Changing a nanobody against a DUF302 domain-containing protein, one question at a time

Target, a DUF302 domain-containing protein from Actinomycetota (possibly one domain of a longer chain): MTSSAEFNVVAHTMNRIDIATGVEFDDFIAAFEKAAPPVDRAAVQEIVERGGSWDEVLAVAETNAPHGLMVYTKIDALPFFSVAGHTTKAVEYLLGNHTIAETMFRHDPKALLYAPLRLLIHADAEGKAVFSMDQPGPAFGSLGITEVAEVGQSLDRKVVNLLRVIGIEAEPAFAR

Starting binder, a nanobody of 112 residues: EVQLVESGGGLVQAGGSLRLSCVASGIPKLSSTTAWYRQPPGNERDWVASIDGGDTDYADSVKGRFTVSRDNAKNTLYLQMNSLEPEDTATYYCWDLSKGIWGQGTLVTVSS

Backbone model:
């Protein structure tokens, strides 16, 4: 028995934003992780296990993320790449908020391709942090759903606010 | 059922002021990120202003004229609109990001 896959290819704009912060890498990581704490997985899992409500999930997220964004995954590249002889500091993050993602998911589960947000922080040649990400607005806008695009634009503003909290003015980089 | 209800719209002459309110009912608390949007007649809905945990942000077209604020005890979002122009004529909506809900809208008409 043979079946052919159906497919659809959508070309869309993706803006990669690179921000040279001028801040020492380790200091920037500490400030970033303070502003965007790890998701409280234990609290969320407890709600799931007892069959709790989405309102409880909303309340936990509000407490967990004072600036609305949490870290879901952190991958430190240097321990692996040091075996290959590299000394460059680089950390990958998945940054987001599942309560915001749900407001897009209800319209199209493909929103989870761009949520949580993919982020790289690496040290430049002078040891200063470079903050790099794909811009949320155009990515979510590519799904062609007005409500999802509006949330994506709000996520641009949310990332700008997060960076401002840690002392980085980045609004011009997201003005596209 | 959860609702956001805008009020304070009306007819005002250019150069005038209005204060819009958005009251949440059926929920105990607005999310930390809330916003005002507006839809001019025959046009798409445009972002106007956001408040995110006390931080405010504005579209370029309204900076210096509009002020967004919240009263968390009253569960109410406000938009103070000063120096109104005919181009500000629109239905104004409030929006709660994390709950993904919109108000029904309040019409603002600015006459020359």

Every structure, contact and outcome described here is a model's prediction; none is an experimental result. Both chains are numbered sequentially from their first residue, so the nanobody numbers do not follow an antibody scheme.

The site lies on helices of the target and is rich in charge. Acids (D55, E62, E147, E150, E171) sit among bases (R106, R157, K158, R164), with a smaller nonpolar area around L58, I100 and V151. The nanobody meets it with all three loops and some framework. In CDR1, S32 hydrogen-bonds to the target's E62 and T33 to K158. In CDR2, D52 forms a salt bridge with K158. In CDR3, W95 and L97 lie against V151 and S154, while the backbones of K99 and G100 hydrogen-bond to R106. From the framework, R45 pairs with E147 and E150, and W47 rests on R157.

Each candidate below changes the working design, which is the best version so far. A change is kept only if the candidate is predicted to do better.

1. Q: The first candidate is L97→K/G100→A, both in CDR3. The binder's L97 packs against the target's I100, V151 and S154, and G100 offers a backbone hydrogen bond to R106. Is this pair harmful or helpful?
A: Harmful, by a wide margin, in the prediction. The model finds no dependable placement for either new residue. Lysine probably suits a partly nonpolar contact poorly, but the two changes come together, so neither can be blamed alone. The working design stays as it is.

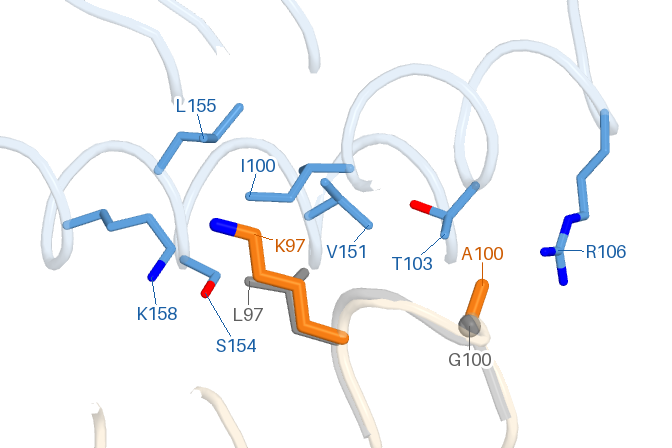
Binder changes L97→K and G100→A, with the old side chains gray, the new ones orange and target residues including I100, R106, V151 and S154 blue; the variant is laid onto the earlier design's pose. Dashes in these pictures mark polar contacts in a single prediction; a bond that most other predictions lack is treated as absent in the text.

2. Q: Now G100→Y alone. Glycine has no side chain, and here its backbone hydrogen-bonds to the target's R106. Is the effect on affinity positive, negative or null?
A: Negative, and strongly so, as predicted. Y100 has no reliable position in the model. A likely reason is size: a large aromatic ring goes where there was no side chain at all. G100 stays.

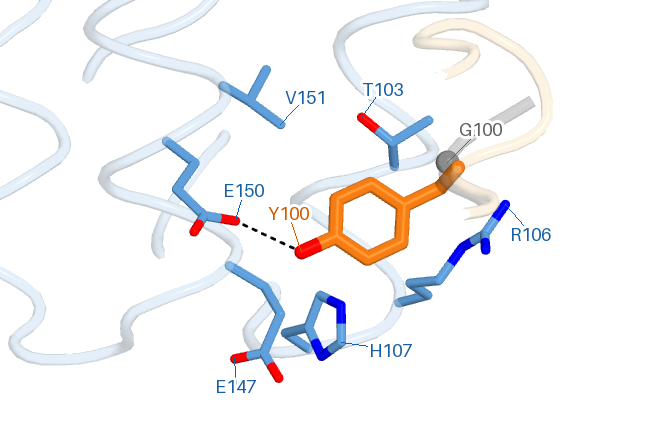
Binder change G100→Y, with target residues including T103, R106, E147 and E150.

3. Q: The next candidate moves to CDR1 with P28→T/T33→L. P28 has no lasting contact with the target, while T33 hydrogen-bonds to K158. Does the pair impair binding of this binder to the target?
A: Yes, binding is predicted to be badly impaired. T28 still makes no lasting contact. L33 now packs against S154 and K158, but nonpolar leucine cannot replace threonine's hydrogen bond. Elsewhere, S32 loses its hydrogen bonds to E62, and the binder's D55 loses its contact with N161. The pair is dropped, its two effects unseparated.

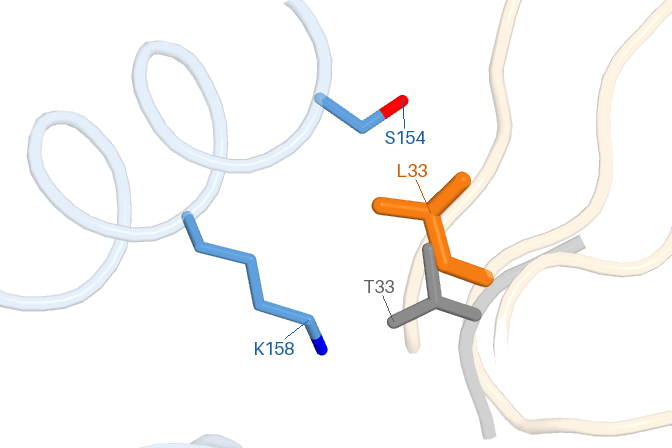
Binder change T33→L beside target residues S154 and K158.

4. Q: S98→L is a single change in CDR3. S98 only grazes the target's L58, T99, I100 and T103. Is the S98→L variant worse at binding than the working design?
A: Yes, it is predicted to be worse. L98 does gain something: it packs on T99 and I100, and its backbone hydrogen-bonds to R106. Yet S32 loses its hydrogen bonds to E62, and G100 loses its own to R106. The nonpolar gain probably does not repay those polar losses. S98 stays.

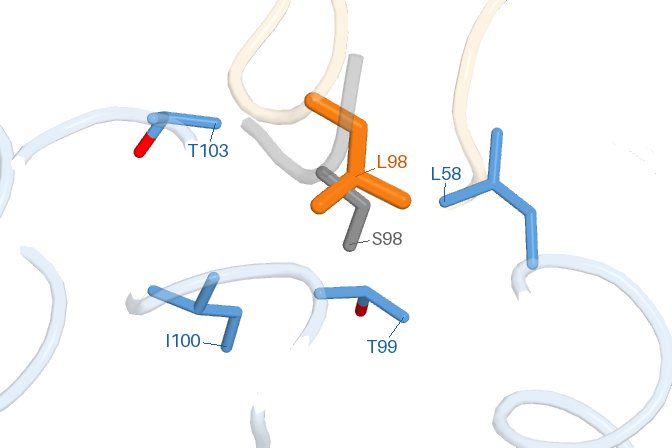
Binder change S98→L, with target residues L58, T99, I100 and T103.

5. Q: This candidate joins two loops: D55→Y in CDR2 and K99→R in CDR3. The binder's D55 rests on the target's N161. K99 packs on L58, and its backbone hydrogen-bonds to R106. Does the pair improve or worsen binding to the target?
A: It improves it, according to the prediction. Y55 reaches more of the target, touching N161, R164 and V165. R99 keeps K99's contacts and adds a salt bridge with the target's D55. Both gains are plausible reasons, though the pair does not show how much each contributes. Y55 and R99 are carried forward.

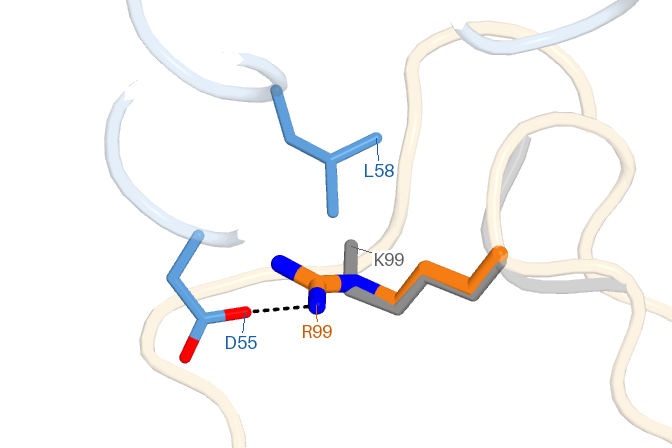
Binder change K99→R beside target residues D55 and L58.

6. Q: S31→L/G100→D comes next. S31, in CDR1, lightly touches the target's E62; G100 still has its backbone hydrogen bond to R106. Does this pair compromise binding relative to the working design?
A: Yes, severely, in the model's estimate. L31 still makes only light contact, now with L58 and E62. D100 packs on T103, but the backbone hydrogen bonds to R106 from both position 100 and R99 are gone. Those losses probably matter, though the pair leaves each change's share open. Neither is kept.

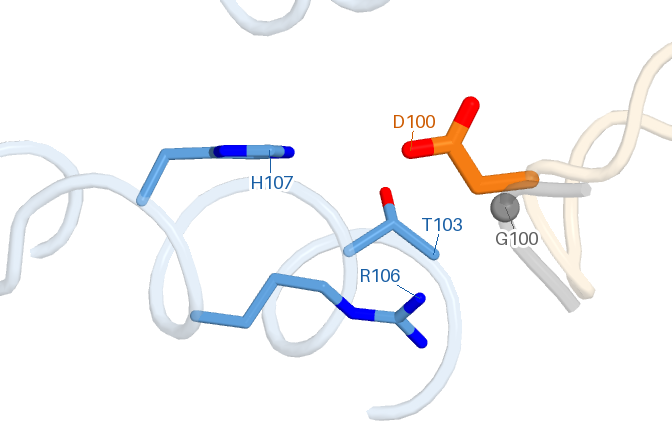
Binder change G100→D, with target residues T103, R106 and H107.

7. Q: D52→S stands alone in CDR2. D52 holds a salt bridge with the target's K158. Is the change harmful or helpful?
A: Harmful, and greatly so, by prediction. The model cannot place S52 with any confidence. Serine is polar but uncharged, so it cannot make the salt bridge that aspartate makes with K158, which is the likely reason. D52 stays.

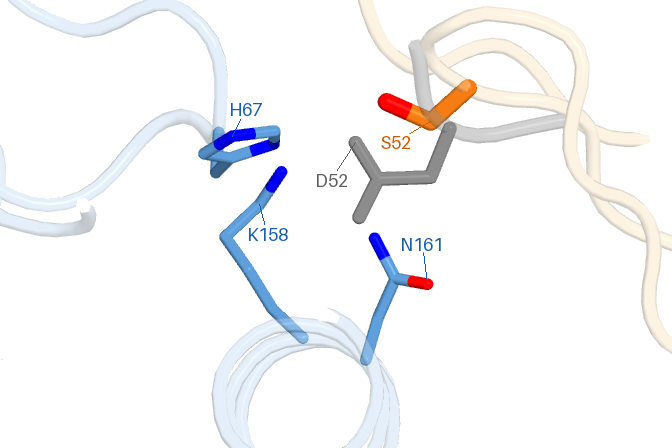
Binder change D52→S near target residues H67, K158 and N161, with the variant laid onto the earlier design's pose.

8. Q: Take S32→Y in CDR1. The backbone of S32 hydrogen-bonds to the target's E62. Is the effect on affinity positive, negative or null?
A: Negative, on the model's reckoning. Y32 packs on H67 and G68 instead, and the binder's K29 picks up a salt bridge with E62. Against that, S32's hydrogen bond to E62 disappears and L97 loses its contact with S154. The larger side chain seems to trade one set of contacts for another without net benefit. S32 stays.

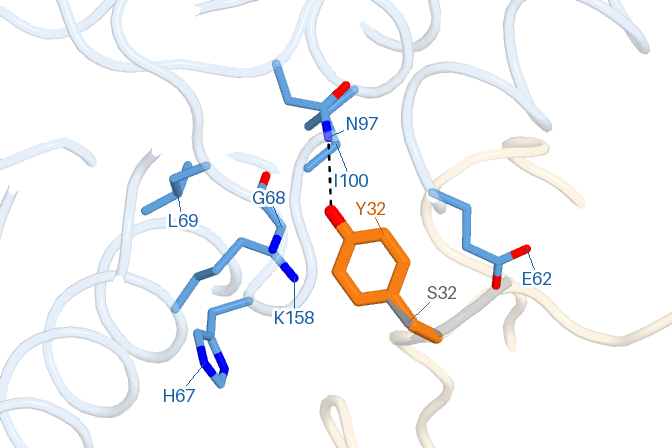
Binder change S32→Y, with target residues including E62, H67, G68 and K158.

9. Q: D52→L/R99→F replaces two charged residues. D52 pairs with the target's K158. R99 pairs with the target's D55, packs on L58 and hydrogen-bonds to R106 through its backbone. Does the candidate impair binding?
A: Yes, it is predicted to impair binding heavily. Neither L52 nor F99 settles into a trustworthy position. Both replacements are uncharged, so neither can restore the lost salt bridge, a probable cause for the pair as a whole. Both original residues stay.

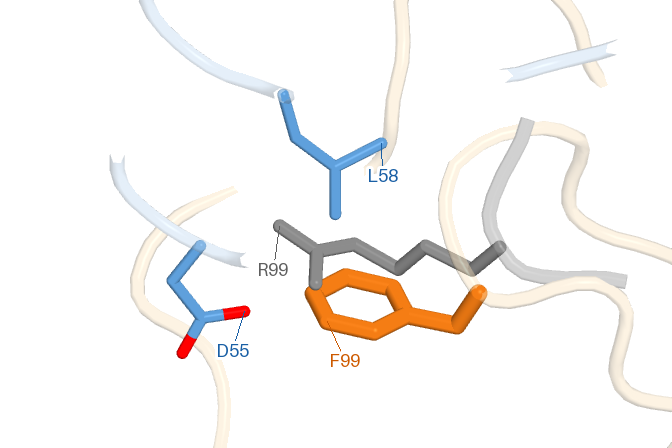
Binder change R99→F beside target residues D55 and L58, with the variant laid onto the earlier design's pose.

10. Q: S31→D returns to CDR1, where S31 brushes the target's E62. Is this variant worse at binding than the working design?
A: Yes, it is expected to be worse. D31 places a negative charge near E62, which is also negative, and repulsion is a likely cost. The salt bridge between R99 and the target's D55 is lost as well. S31 stays.

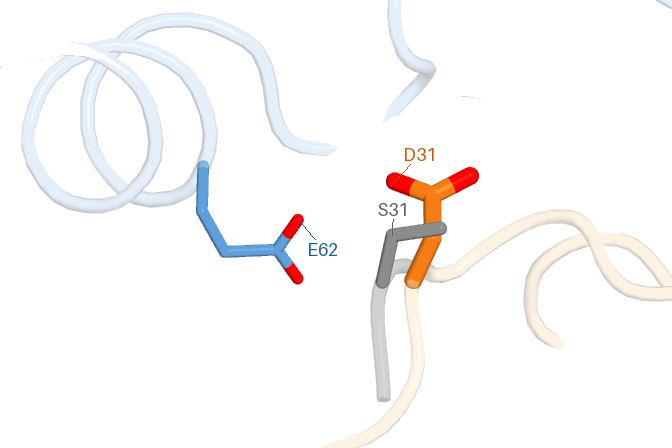
Binder change S31→D beside target residue E62.

11. Q: Position 98 is tried again, this time with S98→E. S98 has only slight contact with the target's L58, E62, T99, I100 and T103. Does the change improve or worsen binding?
A: It improves it, the model predicts. E98 packs on I100 and forms a salt bridge with K158, while the binder's K29 gains one with E62. Matching a negative side chain to the positive K158 probably helps. E98 joins Y55 and R99 in the working design.

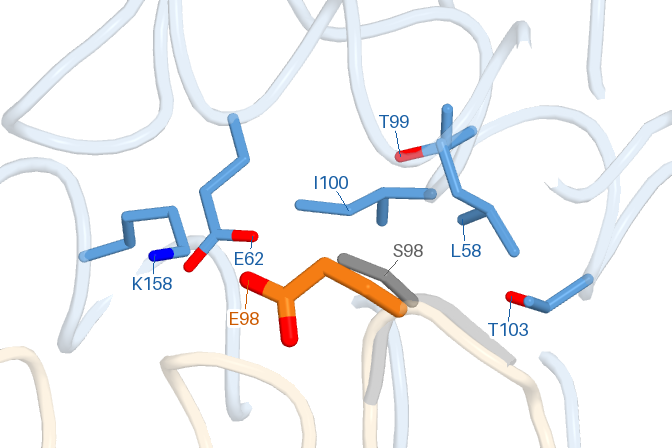
Binder change S98→E, with target residues including E62, I100 and K158.

12. Q: W95→Y/G100→D changes both ends of the CDR3 contact. W95 packs on the target's V151 and S154, and G100's backbone hydrogen-bonds to R106. Does the pair compromise binding relative to the working design?
A: Yes, and by a large amount in the prediction. Neither Y95 nor D100 takes up a position the model trusts. Tyrosine is still aromatic, so the loss may owe more to position 100, but this pair cannot settle it. Both changes are dropped.

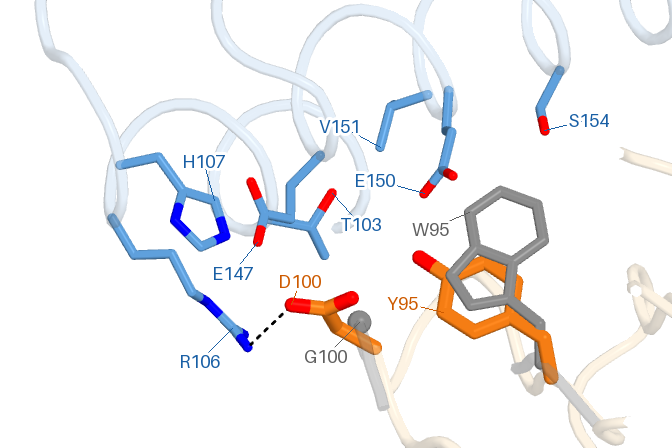
Binder changes W95→Y and G100→D, with target residues including R106, E150, V151 and S154.

13. Q: In D52→G/L97→M, D52 supplies the salt bridge to the target's K158, and L97 packs on I100, V151 and S154. Is the pair harmful or helpful?
A: Harmful, with a large predicted drop. The model is unsure where both new residues go. Glycine has no side chain to offer K158, a likely part of the problem; what methionine does on its own stays unknown. D52 and L97 remain.

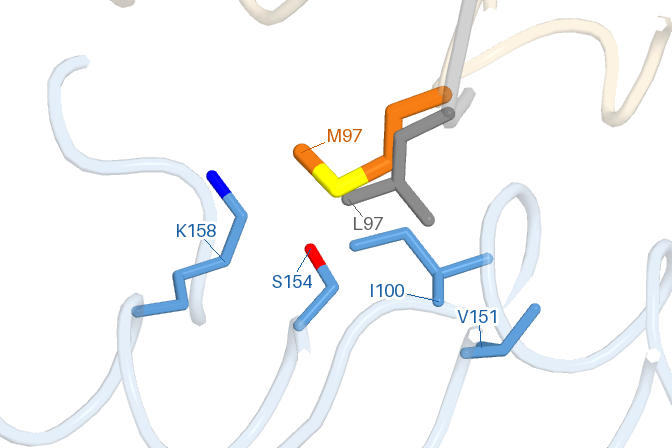
Binder change L97→M, with target residues I100, V151, S154 and K158, and the variant laid onto the earlier design's pose.

14. Q: L97→I/G100→N pairs a small change with a polar one. L97 has the same nonpolar contacts as before, and G100 its backbone hydrogen bond to R106. Is the effect on affinity positive, negative or null?
A: Negative, and strongly, as modelled. Neither I97 nor N100 has a dependable position. Isoleucine is as nonpolar as leucine and about as large, so polarity cannot explain a loss at 97, and the pair does not reveal which change does the damage. Neither is kept.

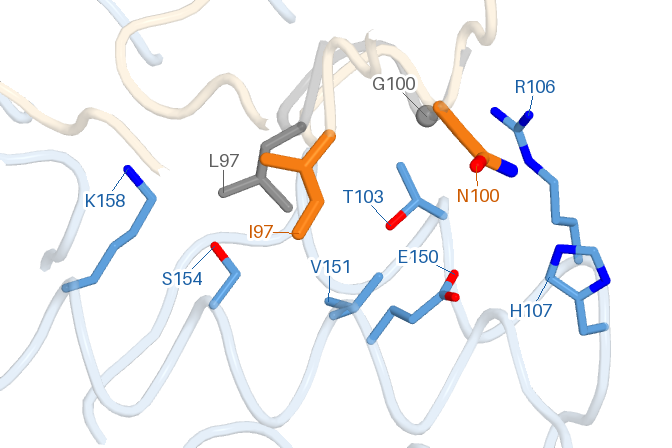
Binder changes L97→I and G100→N, with target residues including R106, V151, S154 and K158.

15. Q: D57→Y is a single change in CDR2. D57 sits near the target's E171, negative beside negative. Does replacing it impair binding?
A: Yes, binding is predicted to be weaker. This is surprising, since Y57 removes the like charge, hydrogen-bonds to N161 and R164, and packs on R164. The contacts do not explain the result. D57 stays.

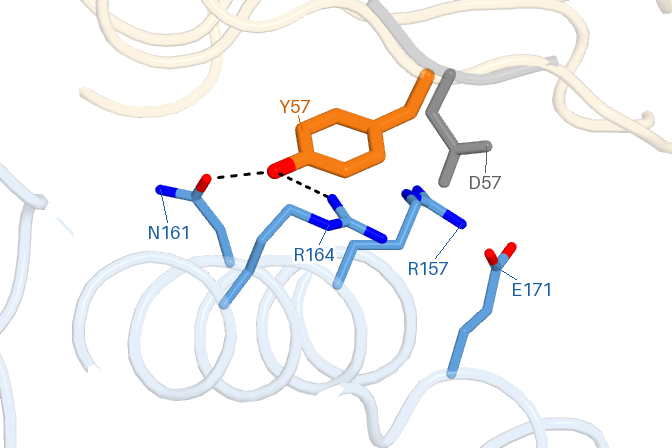
Binder change D57→Y, with target residues R157, N161, R164 and E171.

16. Q: W95→L tests the tryptophan alone. W95 packs on the target's V151 and S154. Is this variant worse at binding than the working design?
A: No, the two are predicted to be comparable. L95 keeps no lasting contact with the target, but the binder's Y37 gains a hydrogen bond to S154, which may make up for it. With no improvement, W95 stays.

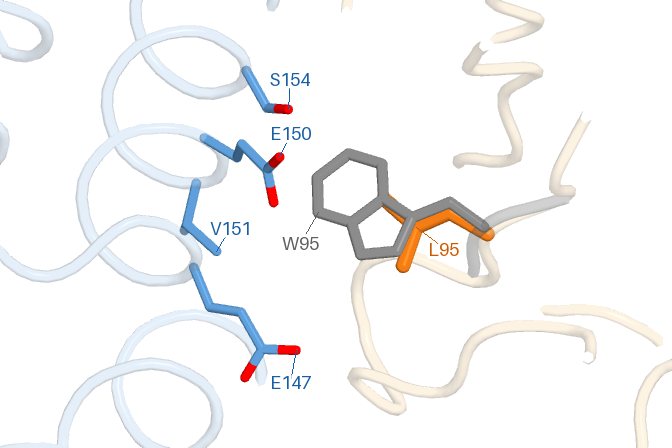
Binder change W95→L, with target residues E147, E150, V151 and S154.

17. Q: S50→T/R99→N spans CDR2 and CDR3. S50 barely meets the target's R157, while R99 has its salt bridge with the target's D55, its contact with L58 and its backbone hydrogen bond to R106. Does the pair improve or worsen binding?
A: It worsens it considerably, by the model's account. Neither T50 nor N99 is placed with confidence. Asparagine is uncharged and cannot keep the salt bridge, a probable factor, though S50→T may contribute too. Both changes are set aside.

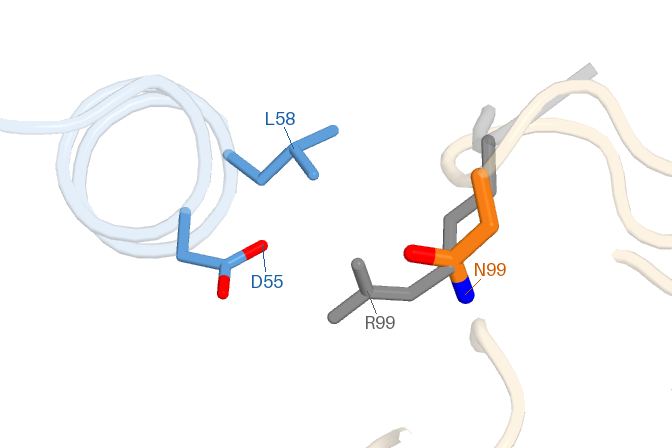
Binder change R99→N beside target residues D55 and L58, with the variant laid onto the earlier design's pose.

18. Q: K29→L/S50→T joins CDR1 to CDR2. K29 forms a salt bridge with the target's E62, and S50 lightly touches R157. Does the pair compromise binding?
A: Yes, by a large predicted margin. L29 has no lasting contact, as expected of a side chain without charge facing an acid. T50 touches R157 as lightly as S50 did. Y37 loses its hydrogen bond to R157, and E98 its contact with I100. The share of each change is unresolved, and neither is kept.

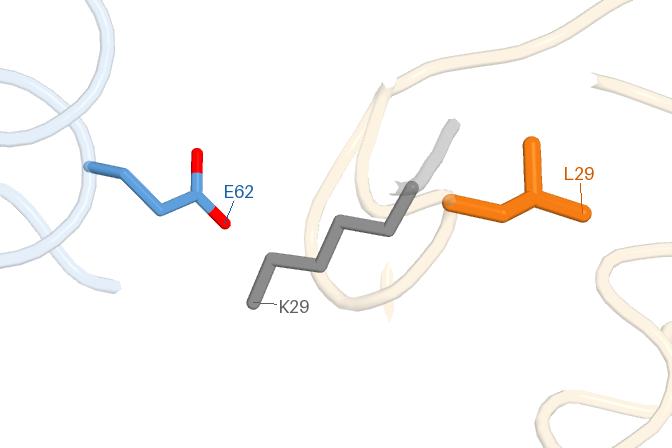
Binder change K29→L beside target residue E62.

The best design overall is therefore the start with D55→Y, K99→R and S98→E, and it is predicted to bind far better than the start.

Final binder: EVQLVESGGGLVQAGGSLRLSCVASGIPKLSSTTAWYRQPPGNERDWVASIDGGYTDYADSVKGRFTVSRDNAKNTLYLQMNSLEPEDTATYYCWDLERGIWGQGTLVTVSS

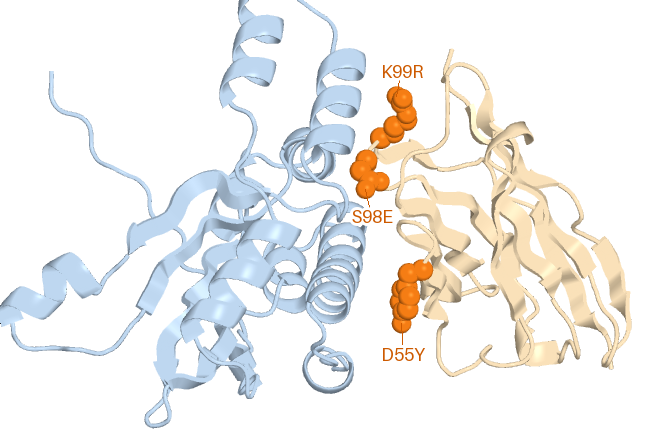
The whole final complex, with the target pale blue, the binder pale orange and the side chains that differ from the start shown as orange spheres.

What does this target want from a binder? The predictions favor charges matched to its helices. Position 52 should be an acid facing K158: serine alone costs a great deal, and leucine and glycine fail in pairs. Position 98 also favors an acid near K158, where glutamate helps and leucine hurts. Position 99 favors arginine facing the target's D55, although arginine arrived with Y55, and phenylalanine and asparagine were tried only in pairs. A base at position 29 suits E62, again with the doubt of a paired test.

Position 100 is best left as glycine. Tyrosine alone is predicted to be very harmful, and every pair that replaces this glycine does badly. At 97, leucine fits the nonpolar contact, but its substitutes were never tested alone. At 55, an aromatic residue looks favorable, with the same caution as its partner R99. Position 95 is more tolerant, since leucine matches tryptophan there.

What to avoid is an added acid beside E62, as at position 31, and bulk at position 32. New contacts alone are no guarantee either: tyrosine at 57 gains several and is still predicted to bind less well.